# An antibody Fv against a Deinococcus HigB toxin

A tryptophan in the target's C-terminal tail was the landmark of this site, where side chains from both VH and VL of the starting Fv converged. The target was a HigB family toxin from a type II toxin-antitoxin system of Deinococcus. All structures and binding effects described here were computed, and however believable they seem, none was measured.

Target sequence: MNVITSATLRRVQAEYPDAAAALEEWHTIVRRSTFANFAEIRDAFATASWVGPDYVIFNIRGNHYRLITRVNFPYQSFFLKHFLTHTEYDHWEP

Starting Fv: VH: EVQLVQSGAEVKKPGSSVKVSCKASGGIFSYYRYSWVRQAPGQGLEWMGGIILLLDLINYAQKFQGRVTITADESTSTAYMELSSLRSEDTAVYYCARGPMGETIAASWGQGTLVTVSS VL: NFMLTQPHSVSESPGKTVTISCTRSSGSFSDSPVYWYQQRPGSAPTTVIYRNTKRPSGVPDRFSGSIDSSSNSASLTISGLKTEDEADYYCQSSELSTNVIVFGGGTKLTVL

In silico complex, binder last:
Amino acid sequence: MNVITSATLRRVQAEYPDAAAALEEWHTIVRRSTFANFAEIRDAFATASWVGPDYVIFNIRGNHYRLITRVNFPYQSFFLKHFLTHTEYDHWEP
Amino acid sequence: EVQLVQSGAEVKKPGSSVKVSCKASGGIFSYYRYSWVRQAPGQGLEWMGGIILLLDLINYAQKFQGRVTITADESTSTAYMELSSLRSEDTAVYYCARGPMGETIAASWGQGTLVTVSS
Amino acid sequence: NFMLTQPHSVSESPGKTVTISCTRSSGSFSDSPVYWYQQRPGSAPTTVIYRNTKRPSGVPDRFSGSIDSSSNSASLTISGLKTEDEADYYCQSSELSTNVIVFGGGTKLTVL
């Protein structure tokens, strides 16, 4: 599947050097994959979350970061939307 | 501490509208899912809709489509639910709830707002 | 949309174990997890289980959640029942494609 855009991904990797290797690993898996639905994404990324209609949230470097994407299955693409730290995202347990 | 503080109880006439507010503390307001759930007297929980401001996502239960409007104001950290064309069966406690956007519903619940619809 | 079916009521004695079921009519809890809420009389709901099996901070470990793919059901199990556990319990899940949220009808737990 394609990542829209690779320039945005490289900019995020430069801004967050401690996430760069994990983002490259994520990108390698995505490039080699042809996901048809979210269930197949979850098979490859067990901690991924779905927010309908088309958002997929990935954990990057364990639970340290969240990569928020939109997916288009017919277009076989992930669109990079946001990259958040654990503190910015996970206020689950008050 | 995360807290959700809702507006006070309201008494409304049939055919009018009500707008309930939910002021949030803690965290970045736009990064959360805010959900609205109501409970009629002696009845169960009923989802009305929700908003995630960062993603520009608003979602409504089909039952309330066309009568409910969910909005949010990041500058005041406040979510709103407005229900129009009120009927007696809309008498309920209205809850707001907040959680991470990847969860379907919340870690935190507001105290509830009683809306009474009577002539 | 799908439905979540819960027993109307359950009862058990203090110190015993109770299980509250939640059956999903279509789709799976593997794709759209179950959440469990406790509501004591006159109070707002609180989350006791999220993502099928996980407990929020501050929820006692005597509360546990499980799923059974063969029956397309989820269970909330409360061991070592206390009188303070007397409450209404709701399961909740979503429709994966639309993110529409559905609650079960609720189960009244009585601790005798």

Residues are numbered sequentially along each chain, without an antibody numbering scheme. Binder residues carry VH or VL, and all others belong to the target. Each variant was built on the reference, meaning the best design up to that point, and compared with it.

## The hydrophobic patch and its rim

The pair VH M101I and VH A107Y was predicted to be neutral. VH M101 had rested against I57, I68 and Y89, whereas isoleucine only grazed V51, I57 and Y89. The tyrosine kept the alanine's contact with W92 and also reached P94. Elsewhere, VH I105 met W92 and the VH L54 backbone bonded to H82, but with no net benefit the starting design remained the reference.

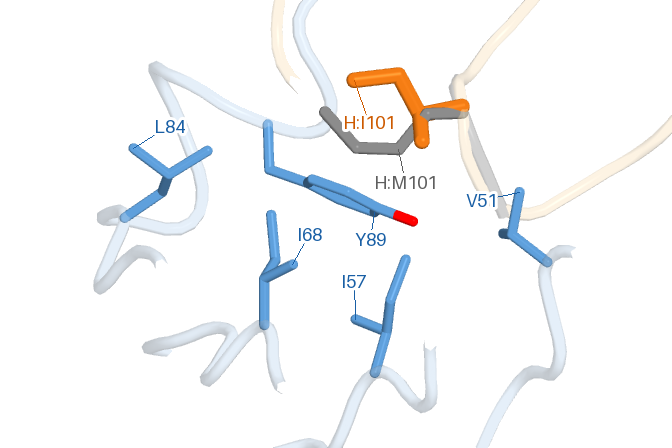
VH M101I near target I57, I68 and Y89, with the old side chain in gray, the new one in orange and target residues in blue. Throughout, dashed lines are the polar contacts of just the one model drawn; the description keeps to bonds found in a majority of the models.

With VH I28L, VH I52L and VL N99D, predicted affinity fell. The leucines behaved like the isoleucines they replaced, one lying against E88 and the other skimming V51. The aspartate preserved the hydrogen bond to the G52 backbone and added contact with V51. These contacts did not explain the decline.

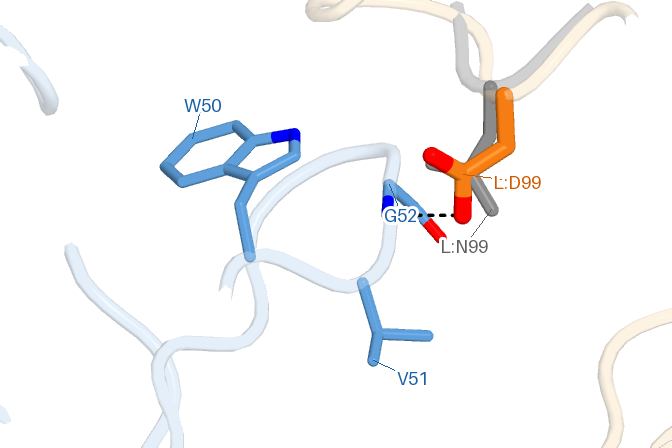
VL N99D beside target W50, V51 and G52.

On its own, VH M101I left the modelled interaction about as strong as before. Isoleucine held on to Y89 but gave up the packing against I57 and I68, while VL P56 picked up W92. The patch apparently tolerated a shorter, branched hydrophobic side chain, though methionine stayed in the reference.

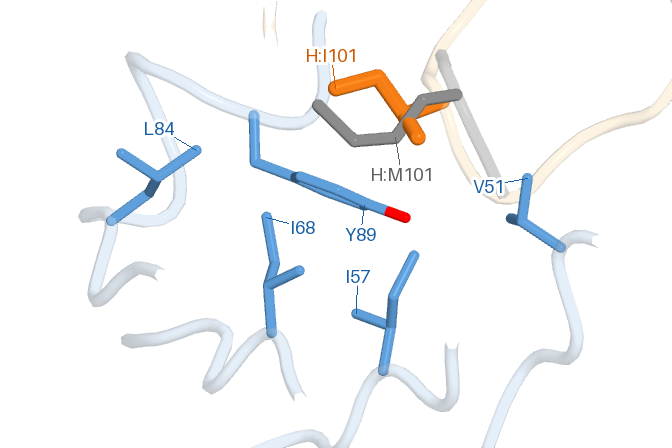
VH M101I among target V51, I57, I68, L84 and Y89.

Combining VH G27D with VH P100E made little difference to predicted affinity. The aspartate brushed E88, where glycine had made no lasting contact. The glutamate traded proline's packing against Y89 for marginal contact with R66 and D90, and the VH G102 backbone lost its hydrogen bond to Y89. New contact between VL P56 and W92 may have offset part of that loss.

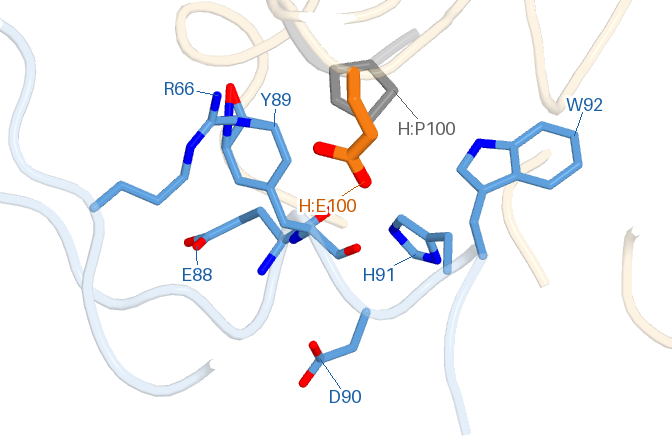
VH P100E near target R66, Y89, D90 and W92.

A variant carrying VH L54T, VH E103Y and VH A106M was predicted to be neutral. Threonine stayed against H82, as leucine had, and added a hydrogen bond through its backbone. Both substituted CDR-H3 positions drew away from W92, but VH I105 moved onto it and VH L55 reached I68. Gains and losses seemed to balance, and none of these substitutions was kept.

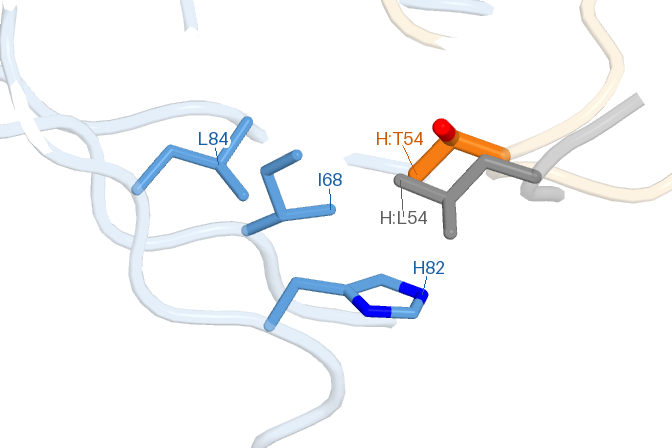
VH L54T with target I68, H82 and L84.

## CDR-H1 and the strand around V51

With VH R33F and VH A106D, the modelled interaction got weaker. Phenylalanine sat more firmly on V51 than arginine had, and aspartate more firmly on W92 than alanine had. However, the new carboxylate lay near the negatively charged D90, and the bond from VH G102 to Y89 disappeared. Charge repulsion was a plausible cost, which new contacts from VH Y31 and VH Y32 to Y89 may have failed to repay.

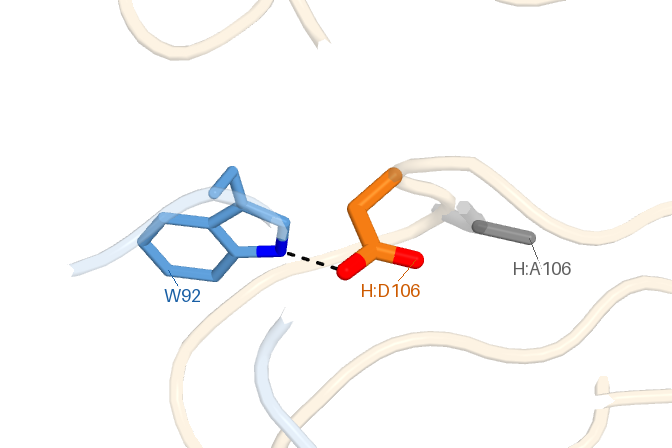
VH A106D beside target W92, with the old binder laid onto the new pose.

Together, VH Y31N, VH I52H and VL R51G were predicted to diminish binding. The tyrosine had covered L84 and E88, while asparagine scarcely reached L84. Histidine made fuller contact with V51, and glycine gave up the arginine's faint contact with S49. Losing CDR-H1 packing with nothing in return likely contributed, although the three effects could not be separated.

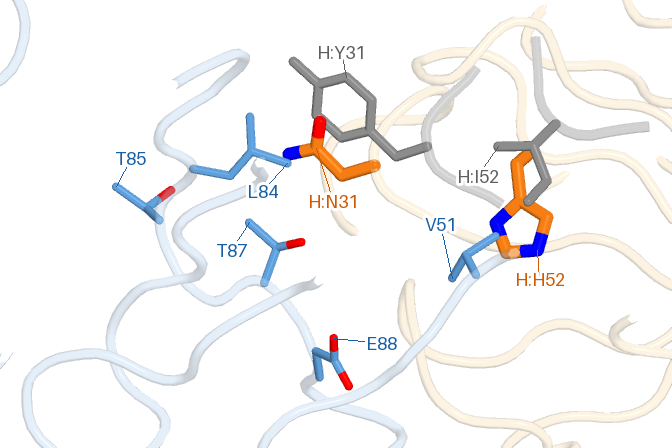
VH Y31N and VH I52H near target V51, L84 and E88.

VH R33N, VH G102H and VL D31S left predicted affinity essentially unchanged. Histidine replaced glycine's backbone bond to Y89 with one from its side chain, and leaned on S49 and Y89. The other two substitutions removed only glancing contacts, from VH R33 to V51 and from VL D31 to A39 and R42.

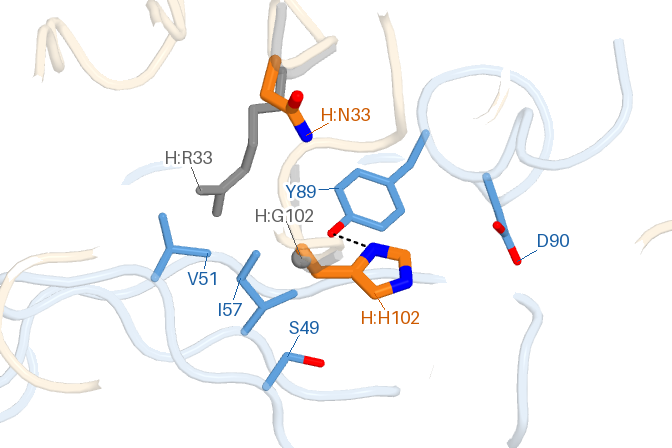
VH G102H and VH R33N near target S49, V51 and Y89.

With the single substitution VH Y31T, predicted affinity rose. In place of a ring lying across L84 and E88, threonine offered a hydrogen bond to the E88 backbone. Its hydroxyl, held close to the main chain, probably suited this helical segment in a way the earlier asparagine had not. This variant became the reference.

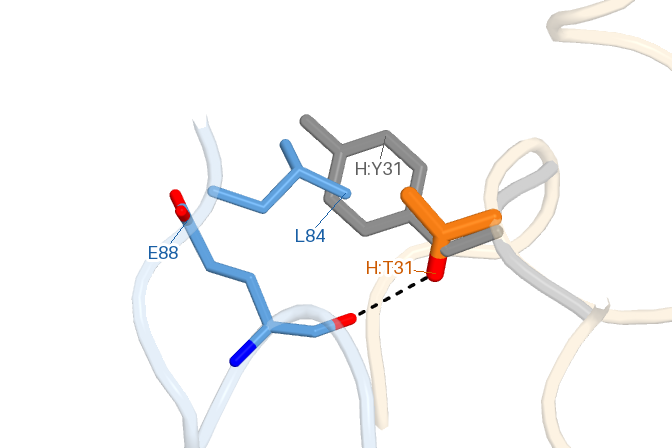
VH Y31T beside target L84 and E88.

## The VL contacts and the C-terminal tail

VL N99G was predicted to be deleterious. This CDR-L3 asparagine had lain against V51 and bonded to the G52 backbone, and glycine did neither. The cost may have come from those lost contacts, from the extra flexibility glycine gives a loop, or from both.

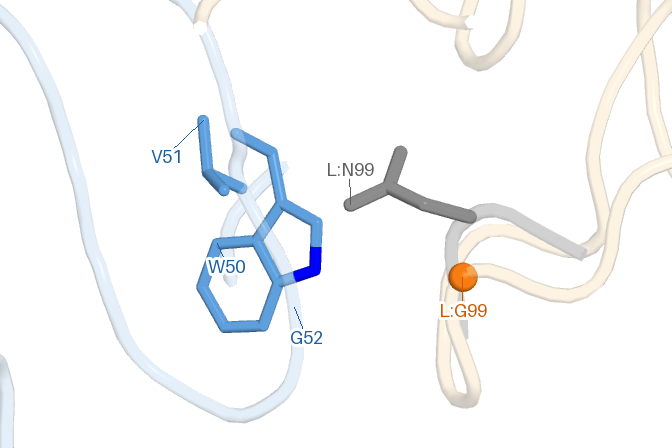
VL N99G near target W50, V51 and G52.

After VH L55V, VH P100K and VL R51N, predicted affinity fell sharply. Valine still touched Y55 but lacked leucine's backbone hydrogen bond to it, and neighbouring VH L57 came away from Y55. Lysine retained proline's contact with D90 but not with W92, while asparagine abolished the salt bridge from VL R51 to D90. Loosening both the strand and the tail at once could account for the size of the drop.

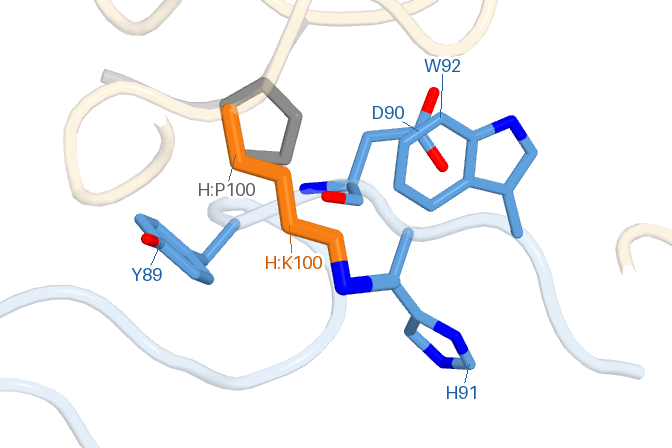
VH P100K alongside target Y89, D90, H91 and W92.

The combination of VH G99A, VL D31E and VL Y50H weakened the modelled interaction. VH position 99 stayed clear of the target, and the framework histidine sat on W92 as tyrosine had. The clearer change was at R42: VL D31 had held it through a salt bridge and a backbone hydrogen bond, whereas the longer glutamate hardly met it. VL R51 also came close to R42, so unfavorable electrostatics may have contributed.

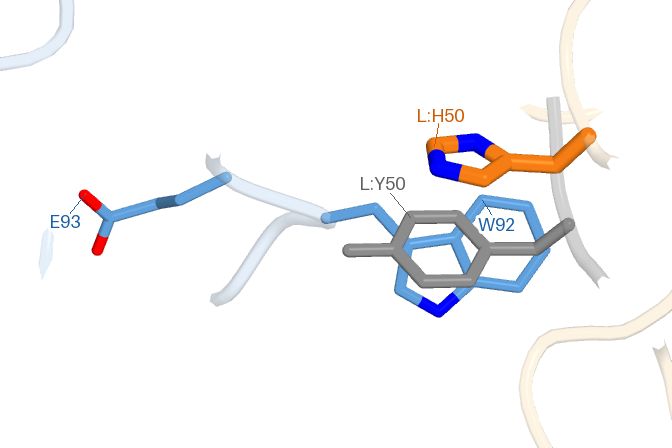
VL Y50H next to target W92 and E93.

VH A107Y with VL I101M was predicted to boost binding, and both entered the reference. Tyrosine covered W92, as alanine had, and was long enough to hydrogen-bond to D90. VH Y32 gained a bond to the H91 backbone, VL S97 met W50, and the VL L96 backbone switched its bond from W50 to G52. VL position 101 made no lasting contact before or after, so the tyrosine was the more obvious explanation, but an indirect effect of methionine remained possible. In its earlier, neutral pairing, the same tyrosine had not bonded to D90.

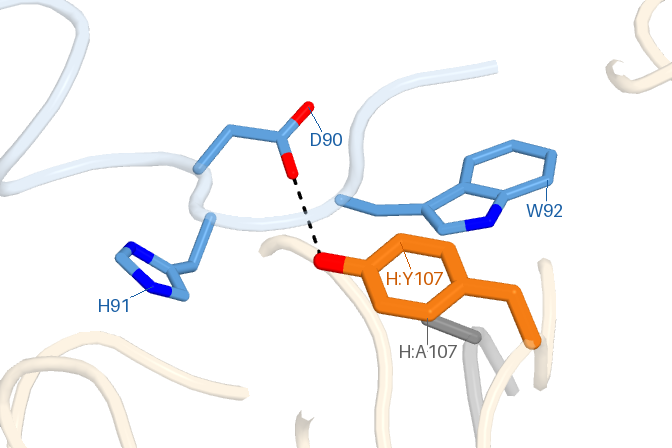
VH A107Y with target D90, H91 and W92.

## CDR-H2, CDR-L3 and the turn at G52

VH L55Y and VL S97G made the modelled interaction much weaker. The tyrosine kept leucine's contacts with Y55, extended to V51 and I68, and bonded to Y89. Glycine exchanged serine's packing against W50 for a main-chain bond to G52. Meanwhile VH I28 left E88, VH L57 left Y55, and VH Y32 lost its bond to H91, although VH T31 and VH Y107 gained contacts there. The bulky ring may have shifted the pose, but the contacts did not fully explain so large a loss.

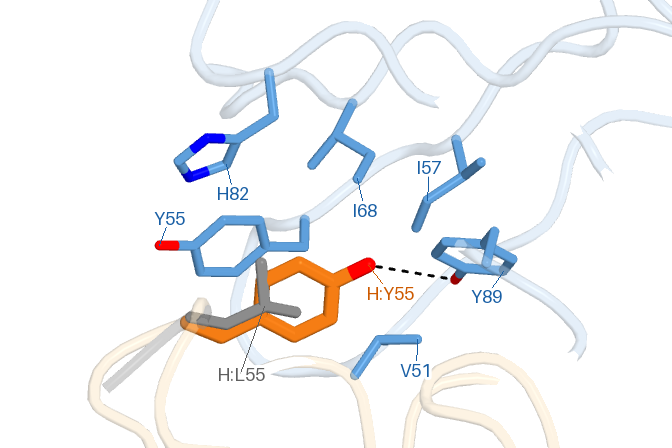
VH L55Y among target V51, Y55, I68 and Y89.

The set VH Y107W, VL S57W and VL N99Q was predicted to be strongly deleterious. VH W107 stayed on W92 but, lacking tyrosine's hydroxyl, made no bond to D90. VL W57 only skimmed P94, like the serine before it. Glutamine did more than asparagine, contacting V51 and bonding to the W50 backbone. Yet VH Y32, VH P100 and VL P56 all lost interactions with the tail, suggesting that a looser hold there outweighed this gain.

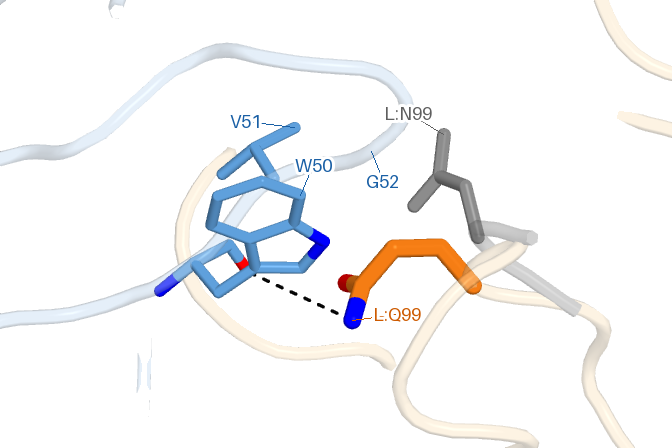
VL N99Q beside target W50, V51 and G52.

## The backbone at H91 and G52

VH Y32H alone was predicted to be neutral. Tyrosine had rested on D90 and H91 and bonded to the H91 backbone, while histidine made only slight contact from E88 to H91. The contacts did not show why this cost so little, and the reference was unchanged.

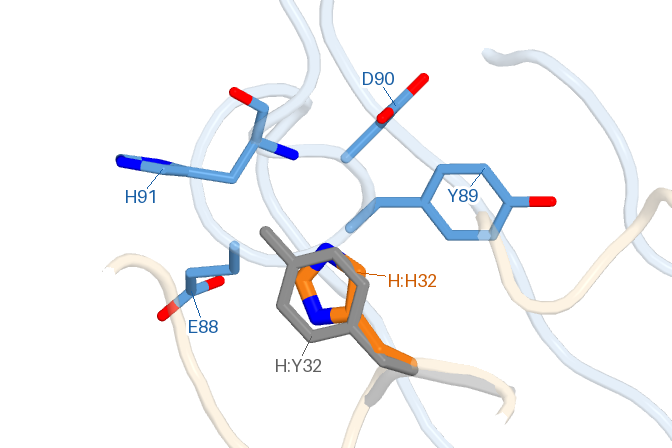
VH Y32H near target E88, Y89, D90 and H91.

With VL N99S by itself, predicted affinity held steady. The asparagine in this reference merely grazed V51 and G52, so there was little to lose. Serine formed a hydrogen bond to the G52 backbone, apparently too small a gain to displace the reference.

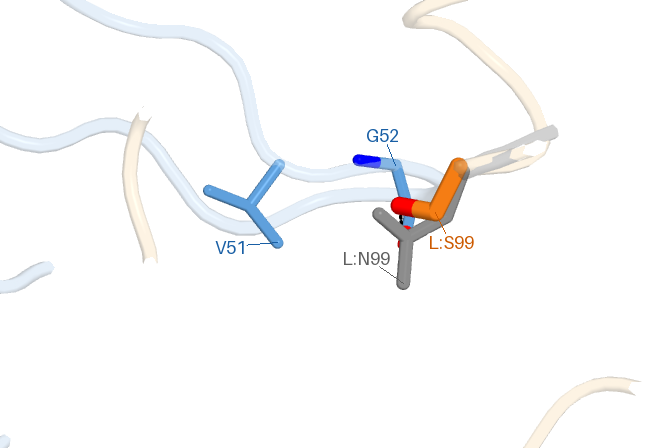
VL N99S next to target V51 and G52.

When VH Y32H and VL N99S were combined with VL S97D, the modelled interaction got stronger, giving a new reference. Histidine now lay against D90 and preserved the bond to the H91 backbone. Aspartate stayed on W50 as serine had, and VL S99 made no lasting contact. Nearby, VL L96 gave up its bond to G52 and reached F38, the VL D31 backbone bonded to R42, and VH L55 met V51. Since the other two substitutions had each been neutral, VL S97D or cooperation among the three probably lay behind the gain.

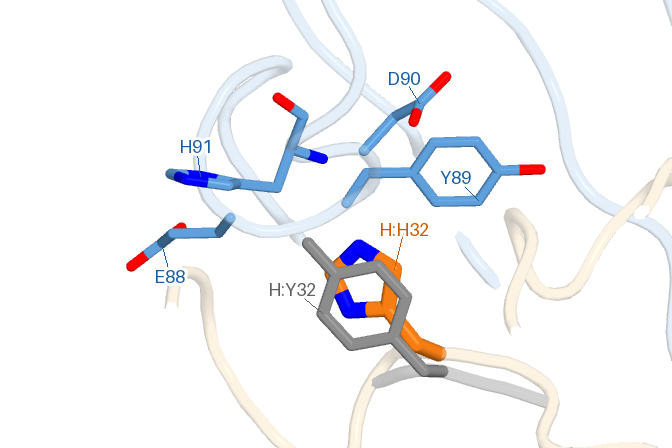
VH Y32H alongside target E88, Y89, D90 and H91.

## The whole interface

That last variant was the best overall, with predicted affinity far above that of the starting Fv. It carried VH Y31T, VH Y32H, VH A107Y, VL S97D, VL N99S and VL I101M, and its interface was modelled with confidence.

Final Fv: VH: EVQLVQSGAEVKKPGSSVKVSCKASGGIFSTHRYSWVRQAPGQGLEWMGGIILLLDLINYAQKFQGRVTITADESTSTAYMELSSLRSEDTAVYYCARGPMGETIAYSWGQGTLVTVSS VL: NFMLTQPHSVSESPGKTVTISCTRSSGSFSDSPVYWYQQRPGSAPTTVIYRNTKRPSGVPDRFSGSIDSSSNSASLTISGLKTEDEADYYCQSSELDTSVMVFGGGTKLTVL

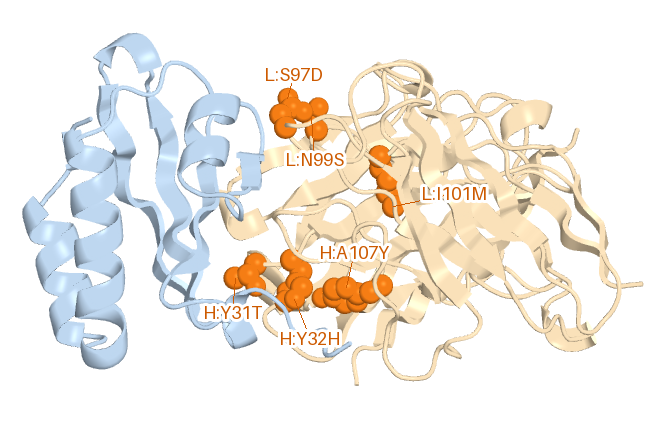
The final complex, with the target in pale blue, the binder in pale orange and side chains that differ from the start as orange spheres.

The predictions favored a binder that surrounded W92 with aromatic and aliphatic side chains, here VH I105, VH Y107, VL Y50 and VL P56, and placed hydrogen-bonding groups along the stretch before it. Threonine at VH position 31 bonded to the E88 backbone and was the only substitution shown to help by itself. Tyrosine at VH position 107 engaged D90, and histidine or tyrosine at VH position 32 reached the H91 backbone.

On the strands, the models favored moderately sized hydrophobic residues: VH L55 against V51 and Y55, VH M101 against I57, I68 and nearby Y89, with isoleucine tolerated, and VL L96 between W50 and the helix residue F38. Aspartate at VL position 31 suited R42, and asparagine or serine served at VL position 99.

The predictions argued most directly against glycine at VL position 99. With less certainty, because other substitutions accompanied them, they disfavored valine or tyrosine at VH position 55, aspartate at VH position 106 near D90, and changes that removed polar contacts with D90 or R42.